# Nanobody swaps against a Flammeovirgaceae bacterium sulfurtransferase

Target: MKEIQDLIKSGSIIIDVRSNEEFREGHVSSSVNIPLNEVVNRIDEFKSIEQPFLLCCLSGHRSEQASEYLQSMNIECVNAGGWQQLQSWLSDHSD

Starting nanobody, numbered sequentially along the chain: EVQLVESGGGLVQAGGSLRLSCVASGITISDEDLAWYRQPPGNERDWVATITENVKLYADSVKGRFTVSRDNAKNTLYLQMNSLEPEDTATYYCWDDDYDIWGQGTLVTVSS

The predicted pose of the binder on its target:
Amino acid sequence: MKEIQDLIKSGSIIIDVRSNEEFREGHVSSSVNIPLNEVVNRIDEFKSIEQPFLLCCLSGHRSEQASEYLQSMNIECVNAGGWQQLQSWLSDHSD
Amino acid sequence: EVQLVESGGGLVQAGGSLRLSCVASGITISDEDLAWYRQPPGNERDWVATITENVKLYADSVKGRFTVSRDNAKNTLYLQMNSLEPEDTATYYCWDDDYDIWGQGTLVTVSS
């Protein structure tokens, strides 16, 4: 079992599934935004992203839903929870 | 203020069907991402289905058997459950993304 921190250290891509509007107001600087309501229609993009990748949102619920759906499609990904907690960790470990 | 109320649960034989309802007040459901979760006896809540503006998402365990939908005129979210199995026995909750609120739940018991 890999911890979320180990995946970040190895350079795993972070996908933020919040709305475009939420993302514009603040996000993990290295993250890519694919809103939850676009996940099904943009499945080919997820298949092209290096796996495993991380998913985040505001509270972890949307990213849980997205990760479970993508995993059912045999796409390896992990729910990383809330973006603000993730951003805080990255700031503490950016050195 | 903002409230979600589930109904439609009950006792049903395996192979049967039920439709659950979640009536919202204080919000307009057409503007919301909404989800169904369930909590089997003695276990944590598990995600079941999500409806957004553009898409519907389902957990693998219910795909093909359950359908989420909404009726904007009635401000109501639905879960149509077909081909029910004893493993579907749980208290079912609706959830609203923006307010991070839950309904009180409706119990579904599937007998063999």
């Amino acid at each position: 079992m890999k911890e979320i921190q180990d995946l970040i250290k190895s350079g795993s891509i972070i996908i933020d599934v919040r709305s475009n509007e939420e993302f514009r107001e603040g996000h993990v600087s290295s993250s890519v935004n694919i809103p939850l309501n676009e996940v099904v229609n943009r499945i080919d993009e997820f298949k092209s992203i290096e796996q495993p990748f991380l998913l985040c949102c505001l509270s972890g619920h949307r990213s849980e839903q997205a990760s479970e759906y993508l995993q059912s499609m045999n796409i390896e990904c992990v729910n990383a929870g809330g973006w603000q907690q993730l951003q805080s960790w990255l700031s503490d470990h950016s050195d | 203020e903002v409230q979600l109320v589930e109904s439609g649960g009950g006792l049903v034989q395996a192979g049967g069907s039920l439709r659950l309802s979640c009536v919202a007040s204080g919000i307009t459901i057409s503007d919301e991402d909404l989800a169904w979760y369930r909590q089997p006896p003695g276990n944590e809540r598990d995600w079941v289905a999500t409806i957004t503006e553009n898409v519907k998402l389902y957990a693998d365990s219910v795909k093909g058997r359950f359908t989420v939908s909404r009726d904007n005129a009635k401000n109501t979210l639905y879960l149509q459950m077909n081909s029910l199995e004893p493993e579907d026995t749980a208290t079912y909750y609706c959830w609203d993304d923006d307010y991070d609120i839950w309904g009180q739940g409706t119990l579904v018991t599937v007998s063999s």

Every structure here is computed, and every binding outcome is inferred from those structures rather than measured.

## Thr50Ser

The parent, meaning the best design so far, is the starting nanobody, whose pose is too uncertain to assign contacts. What does trimming a methyl group from its CDR2 residue Thr50 do?

Prediction: The swap is deleterious. The pose stays uncertain, so no contact explains why.

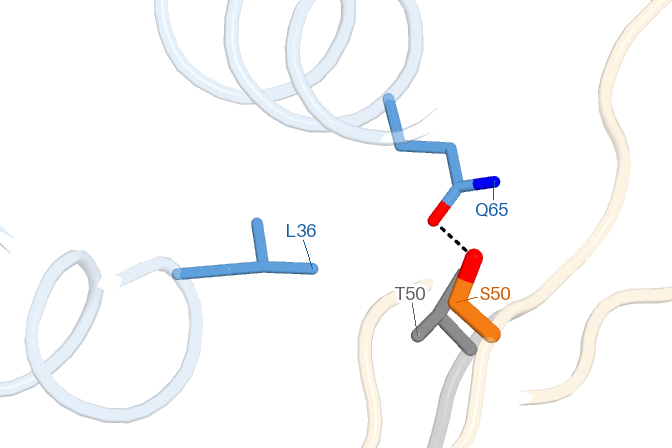
Thr50Ser with target Leu36 and Gln65, showing the old side chain in gray, the new in orange and target residues in blue. Here and below, any dashes link polar atoms that lie close in one sampled model; some don't hold up in repeat predictions, and the text doesn't count them.

## Thr50Ser + Glu53Gly

How does the same swap fare when CDR2 also loses the Glu53 side chain, whose contacts are likewise unknown?

Prediction: The pair is expected to hurt. Again no reliable pose emerges, and glycine's own effect is unclear.

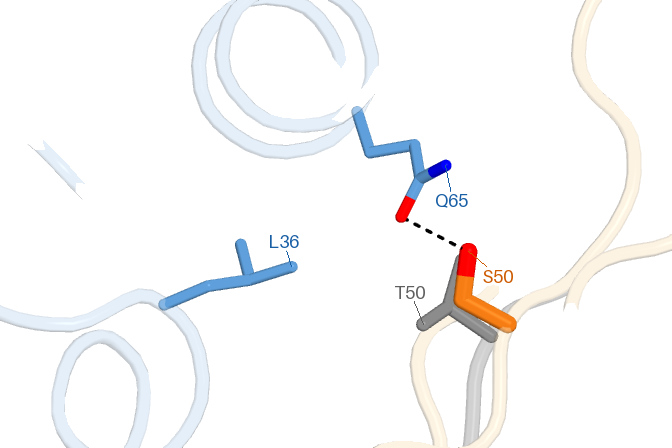
Thr50Ser beside target Leu36 and Gln65.

## Thr52Tyr

Thr52 in CDR2 has no known partner yet. What if it becomes a large aromatic residue?

Prediction: Tyrosine is deleterious. With no dependable placement on the target, the cause remains open.

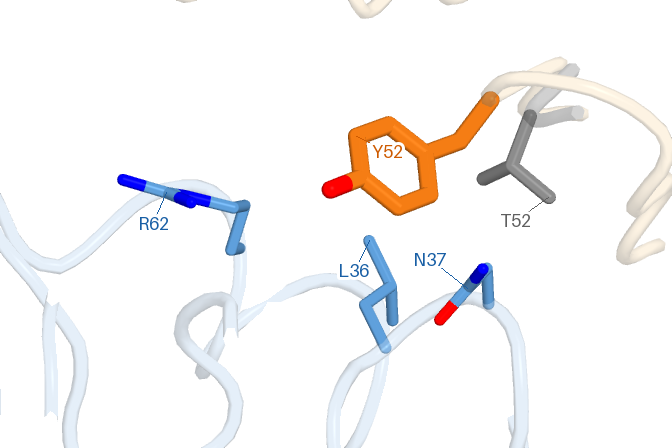
Thr52Tyr with target Leu36, Asn37 and Arg62.

## Asn54Ser + Val55Pro

Neither CDR2 residue has assignable contacts. What comes of shortening one and making the other a rigid proline?

Prediction: These swaps should hurt. The pose remains unresolved, and neither can be singled out. The starting nanobody stays the parent.

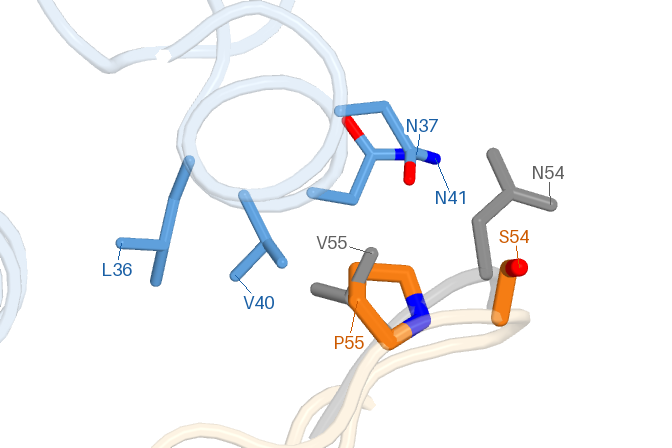
Asn54Ser + Val55Pro with target Leu36, Asn37, Val40 and Asn41.

## Glu32Lys + Lys56Thr

This variant reverses a charge in CDR1 and removes one in CDR2, both at positions without known contacts. How does it compare?

Prediction: The pair is beneficial and becomes the parent. A credible pose now appears, in which Lys32 has no stable target partner and Thr56 grazes target Val40. Such sparse contacts explain neither the gain nor which swap supplies it.

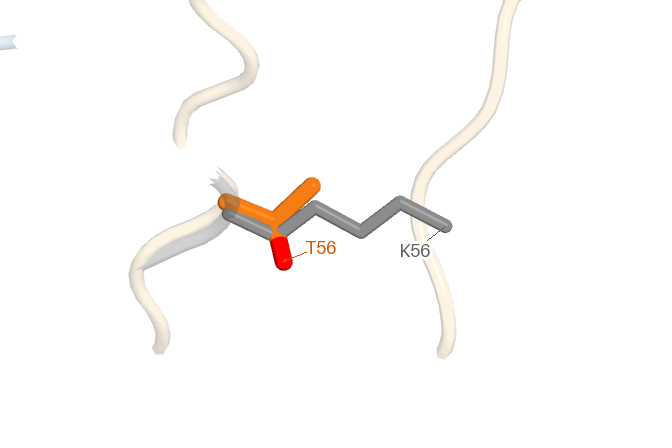
Lys56Thr, with no target residue close enough to draw.

## Thr52Gly

In the new parent, Thr52 rests against target Leu36 and Asn37. What happens without its side chain?

Prediction: Glycine is strongly deleterious, and the pose becomes unreliable. It probably leaves a gap and loosens the loop. Since tyrosine also hurt earlier, the site may need a side chain of about threonine's size.

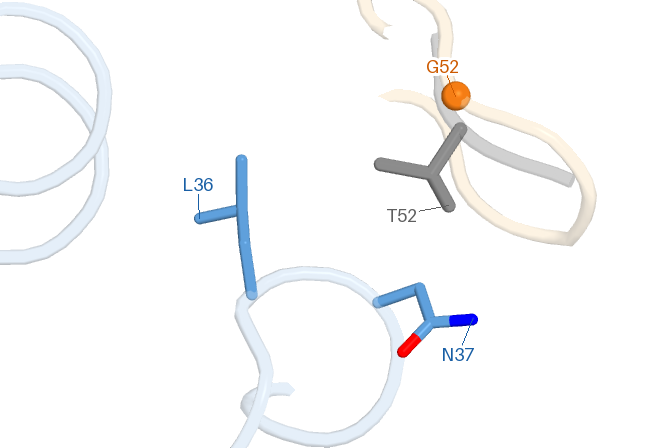
Thr52Gly with target Leu36 and Asn37.

## Asp31Asn

Asp31 in CDR1 makes no lasting contact with the target. Does neutralizing it matter?

Prediction: The swap is neutral and is not kept. Asn31 also lacks a partner. Binder Asp100 loses its hydrogen bond to target His61, apparently at little cost.

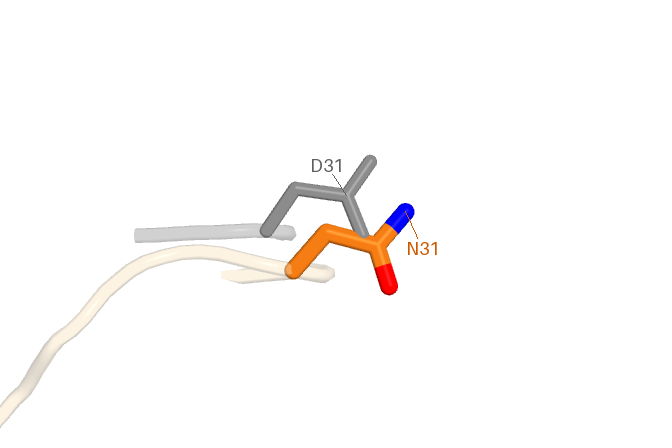
Asp31Asn, with no target residue within drawing range.

## Thr56Ile

Thr56 in CDR2 only brushes target Val40. What does a more hydrophobic residue do here?

Prediction: Little changes, and threonine stays. Isoleucine meets Val40 just as lightly, suggesting that this position is too peripheral for extra carbon to count.

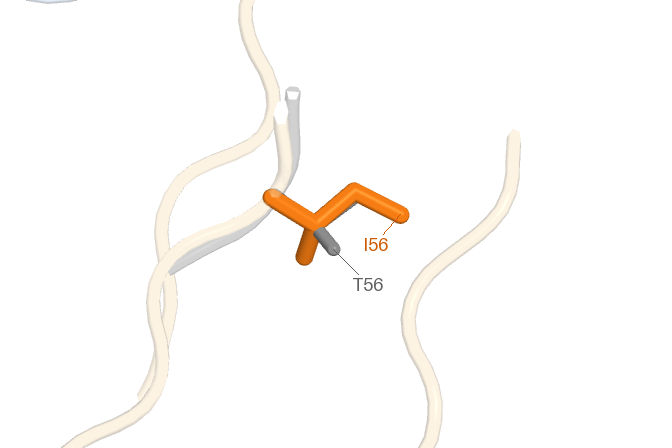
Thr56Ile, with no target residue near enough to show.

## Thr50Leu

Thr50 lies against target Gln65 and hydrogen-bonds to it. How does leucine fare in its place?

Prediction: It is expected to hurt badly, leaving no trustworthy pose. Leucine is bulkier and cannot make that bond. Serine has a hydroxyl yet hurt the starting nanobody, so threonine's shape probably matters too.

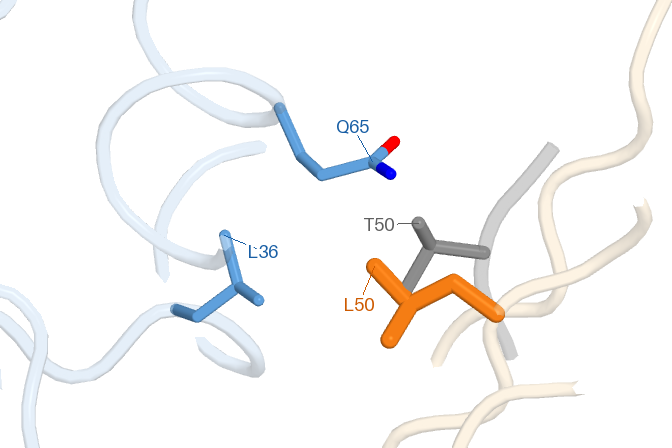
Thr50Leu with target Leu36 and Gln65.

## Leu57Phe + Asp97Leu

Leu57 in CDR2 nestles against target Val40 and Tyr69, while Asp97 in CDR3 contacts target Arg62 and forms a salt bridge with it. What follows from swapping both?

Prediction: The combination is strongly deleterious, and the pose is no longer dependable. Leucine cannot pair with arginine's charge, and phenylalanine may crowd its site. Either or both could be responsible.

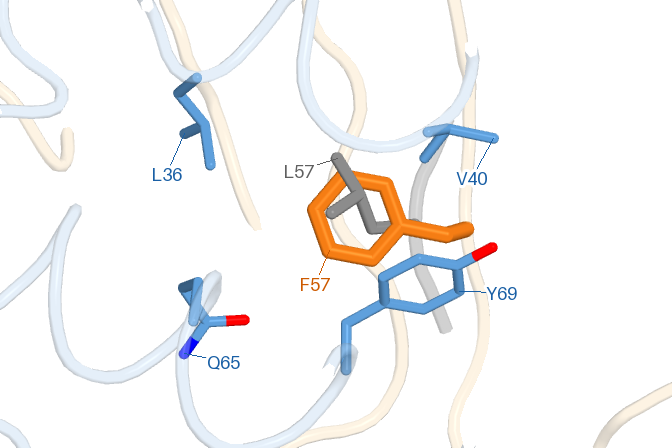
Leu57Phe with target Leu36, Val40, Gln65 and Tyr69.

## Thr52Arg + Glu53Leu

Thr52 sits on target Leu36 and Asn37, and Glu53 skims Asn37. How does CDR2 respond to arginine and leucine here?

Prediction: The variant fares far worse and cannot be placed reliably. A long, charged arginine may fit poorly against Leu36, in keeping with the other Thr52 swaps, but Glu53Leu could contribute.

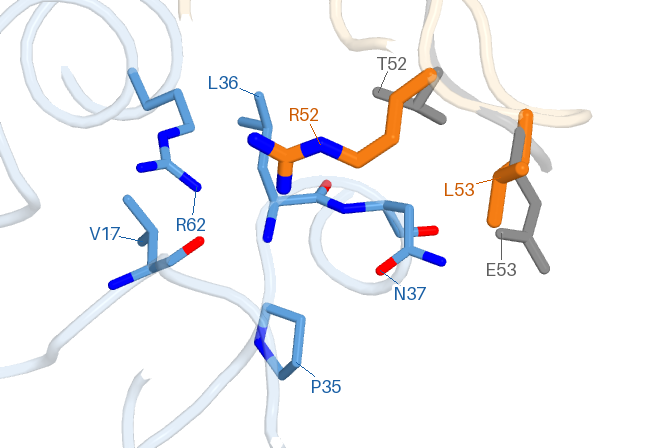
Thr52Arg + Glu53Leu laid onto the parent's pose, with target Val17, Pro35, Leu36, Asn37 and Arg62.

## Tyr58Ile

Tyr58 in CDR2 makes glancing contact with target Tyr69. What is the effect of giving up its ring?

Prediction: Isoleucine is beneficial and joins the parent. It has no consistent target contact, so the gain may be indirect, perhaps through the loop's shape.

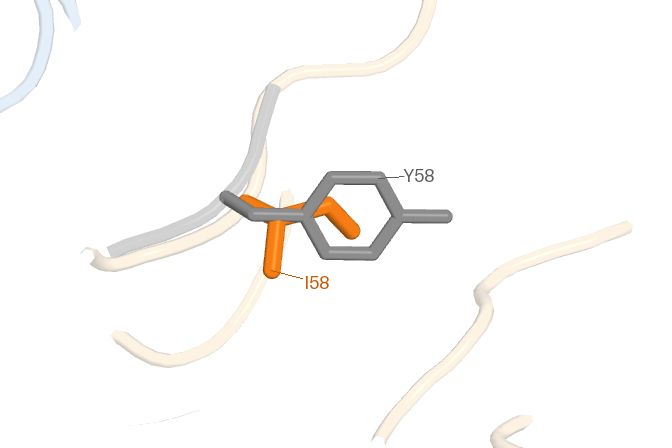
Tyr58Ile, with no target residue close enough to draw.

## Asp97Gln

Asp97 lies against target Arg62 and pairs with its charge. What if it becomes a polar but uncharged glutamine?

Prediction: This swap is expected to hurt. Gln97 still touches Arg62, but the salt bridge is gone, as is binder Asp100's hydrogen bond to target His61. Asp31Asn lost that hydrogen bond with little effect, so the missing salt bridge is the likelier cause.

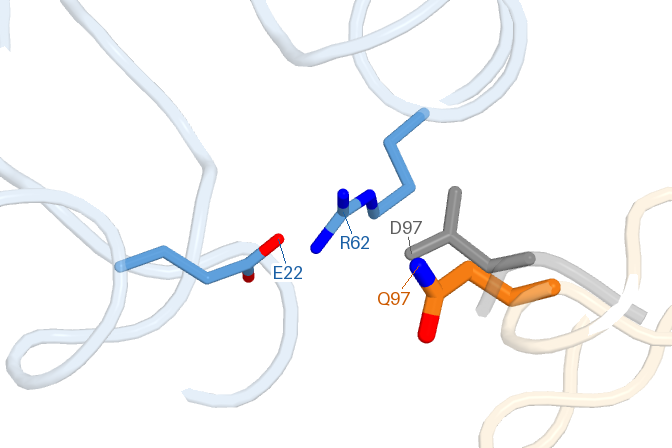
Asp97Gln with target Glu22 and Arg62.

## Asp98Glu

Asp98 in CDR3 has no regular partner on the target. Does lengthening it by one carbon make a difference?

Prediction: Glutamate helps and is carried forward. It finds no lasting partner either, so the contacts leave this gain unexplained.

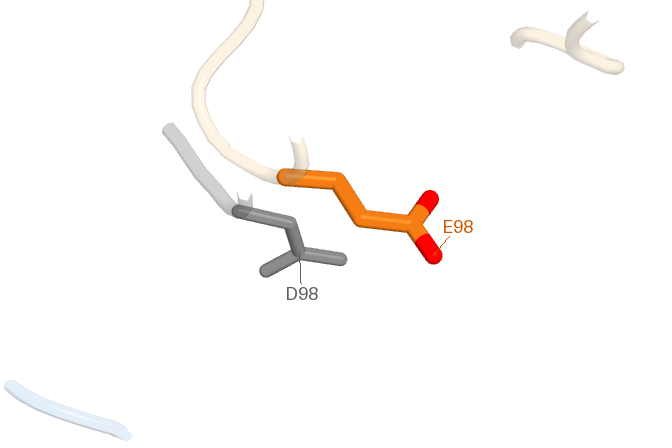
Asp98Glu, with no target residue within drawing range.

## Thr50Ile

Thr50 still touches and hydrogen-bonds to target Gln65. How does isoleucine, which shares threonine's branching, perform?

Prediction: The effect is strongly deleterious, with no credible pose. Taken with serine and leucine, this suggests that the site wants the hydroxyl and the compact branched shape together.

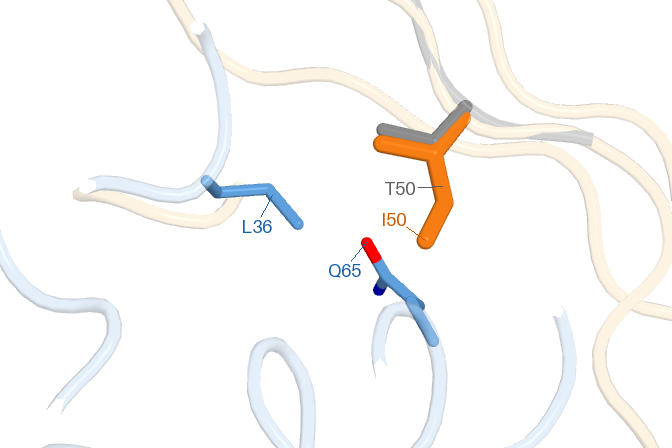
Thr50Ile laid onto the parent's pose, with target Leu36 and Gln65.

## Asp33Ile

Asp33 in CDR1 lightly contacts target Leu36 and Arg62. What does trading its charge for a hydrocarbon side chain do?

Prediction: The swap is strongly beneficial and enters the parent. Ile33 settles against Leu36, and binder Asn54 gains a hydrogen bond to the backbone of target Asn37. Covering a leucine with a nonpolar group probably costs less than shielding a carboxylate from water, and may seat CDR2 better.

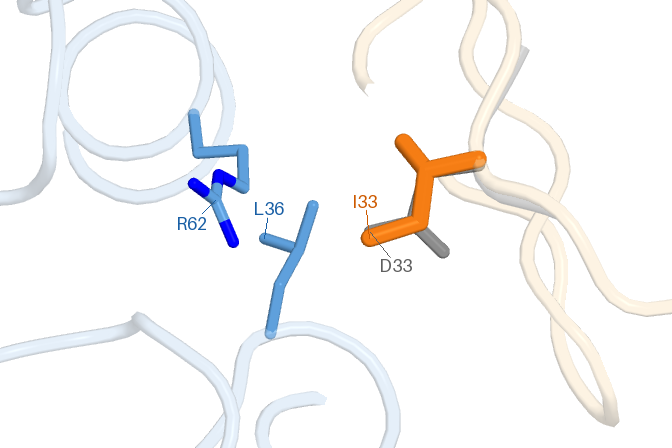
Asp33Ile with target Leu36 and Arg62.

## Asn54Ser

Asn54 in CDR2 hydrogen-bonds to both the backbone and the side chain of target Asn37. How does serine compare?

Prediction: It comes out neutral, and asparagine stays. Ser54 retains only the backbone bond, which suggests that the side-chain bond adds little.

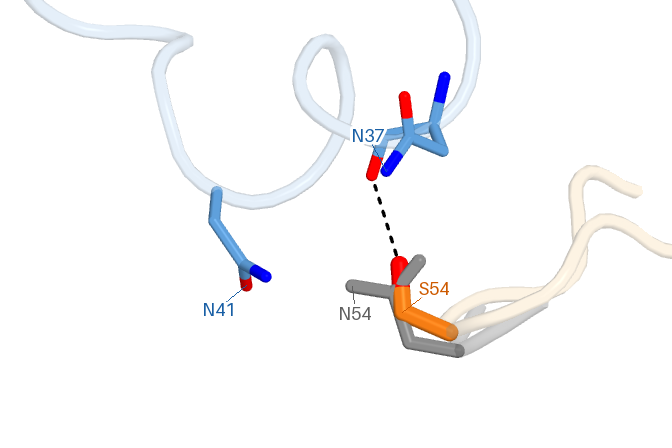
Asn54Ser with target Asn37 and Asn41.

## Trp95Ser

Trp95 in CDR3 leans on target His61. What happens when a small polar residue replaces it?

Prediction: Serine is expected to hurt greatly, and the parent stands. Ser95 has no stable target contact. Binder Asp97 now touches target His61 and hydrogen-bonds to Gln65, while binder Glu98 reaches target Arg62. Meanwhile, binder Tyr37 loses its hydrogen bond to target Glu64, Trp47 leaves target Tyr69, and Asn54 loses its bond to the target Asn37 backbone. Such widespread shifts suggest that the large ring helps orient the whole nanobody.

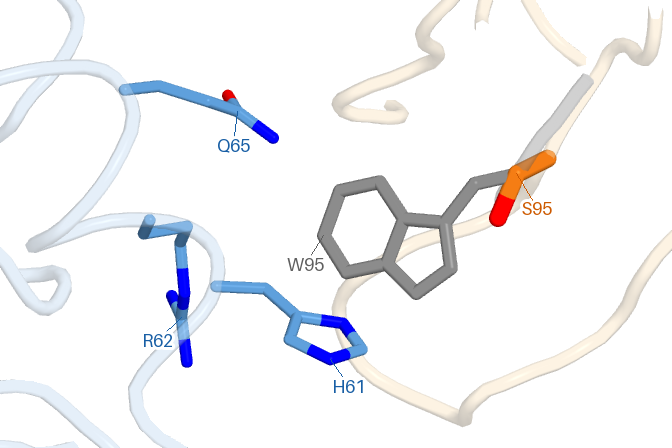
Trp95Ser with target His61, Arg62 and Gln65.

## The final design

The best design overall carries Glu32Lys + Asp33Ile + Lys56Thr + Tyr58Ile + Asp98Glu. It has a confidently modelled interface and is predicted to bind far better than the start.

Final nanobody: EVQLVESGGGLVQAGGSLRLSCVASGITISDKILAWYRQPPGNERDWVATITENVTLIADSVKGRFTVSRDNAKNTLYLQMNSLEPEDTATYYCWDDEYDIWGQGTLVTVSS

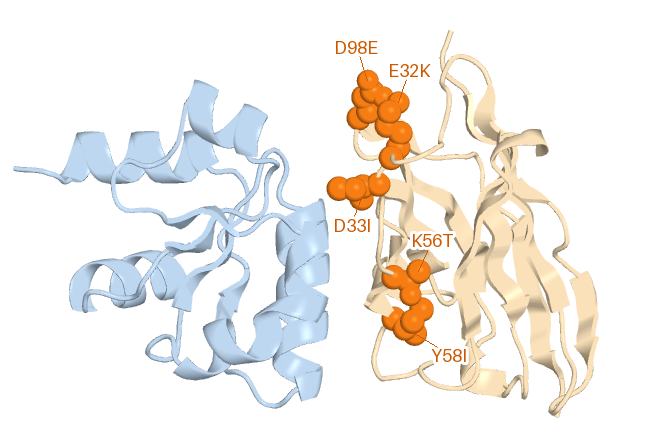
The whole final complex, with the target in pale blue, the binder in pale orange and side chains that differ from the start as orange spheres.

## What this target wants

On the target's helical stretch containing Leu36, Asn37 and Val40, the predictions favor close-fitting, uncharged side chains. Binder Ile33 covers Leu36, and Thr52 meets Leu36 and Asn37. Val55 and Leu57 also line this patch, though neither is tested alone. At binder position 54, asparagine or serine can bond to the target Asn37 backbone.

Along the target helix from His61 to Ser72, they favor binder Thr50 for Gln65, an acidic residue at 97 for Arg62, and the large ring of Trp95 for His61. Untested binder residues complete this face: Tyr37 bonds to target Glu64 and Gln65, Trp47 lies on Gln65, Glu68 and Tyr69, Asp60 touches Ser72, and Asp100 and Trp102 meet His61.

The predictions argue against replacing binder Thr50, shrinking or enlarging Thr52, keeping aspartate at 33, neutralizing Asp97 or stripping the ring from Trp95. They tolerate the swaps tried alone at 31 and 56, and favor Ile58 and Glu98 for reasons the contacts do not reveal.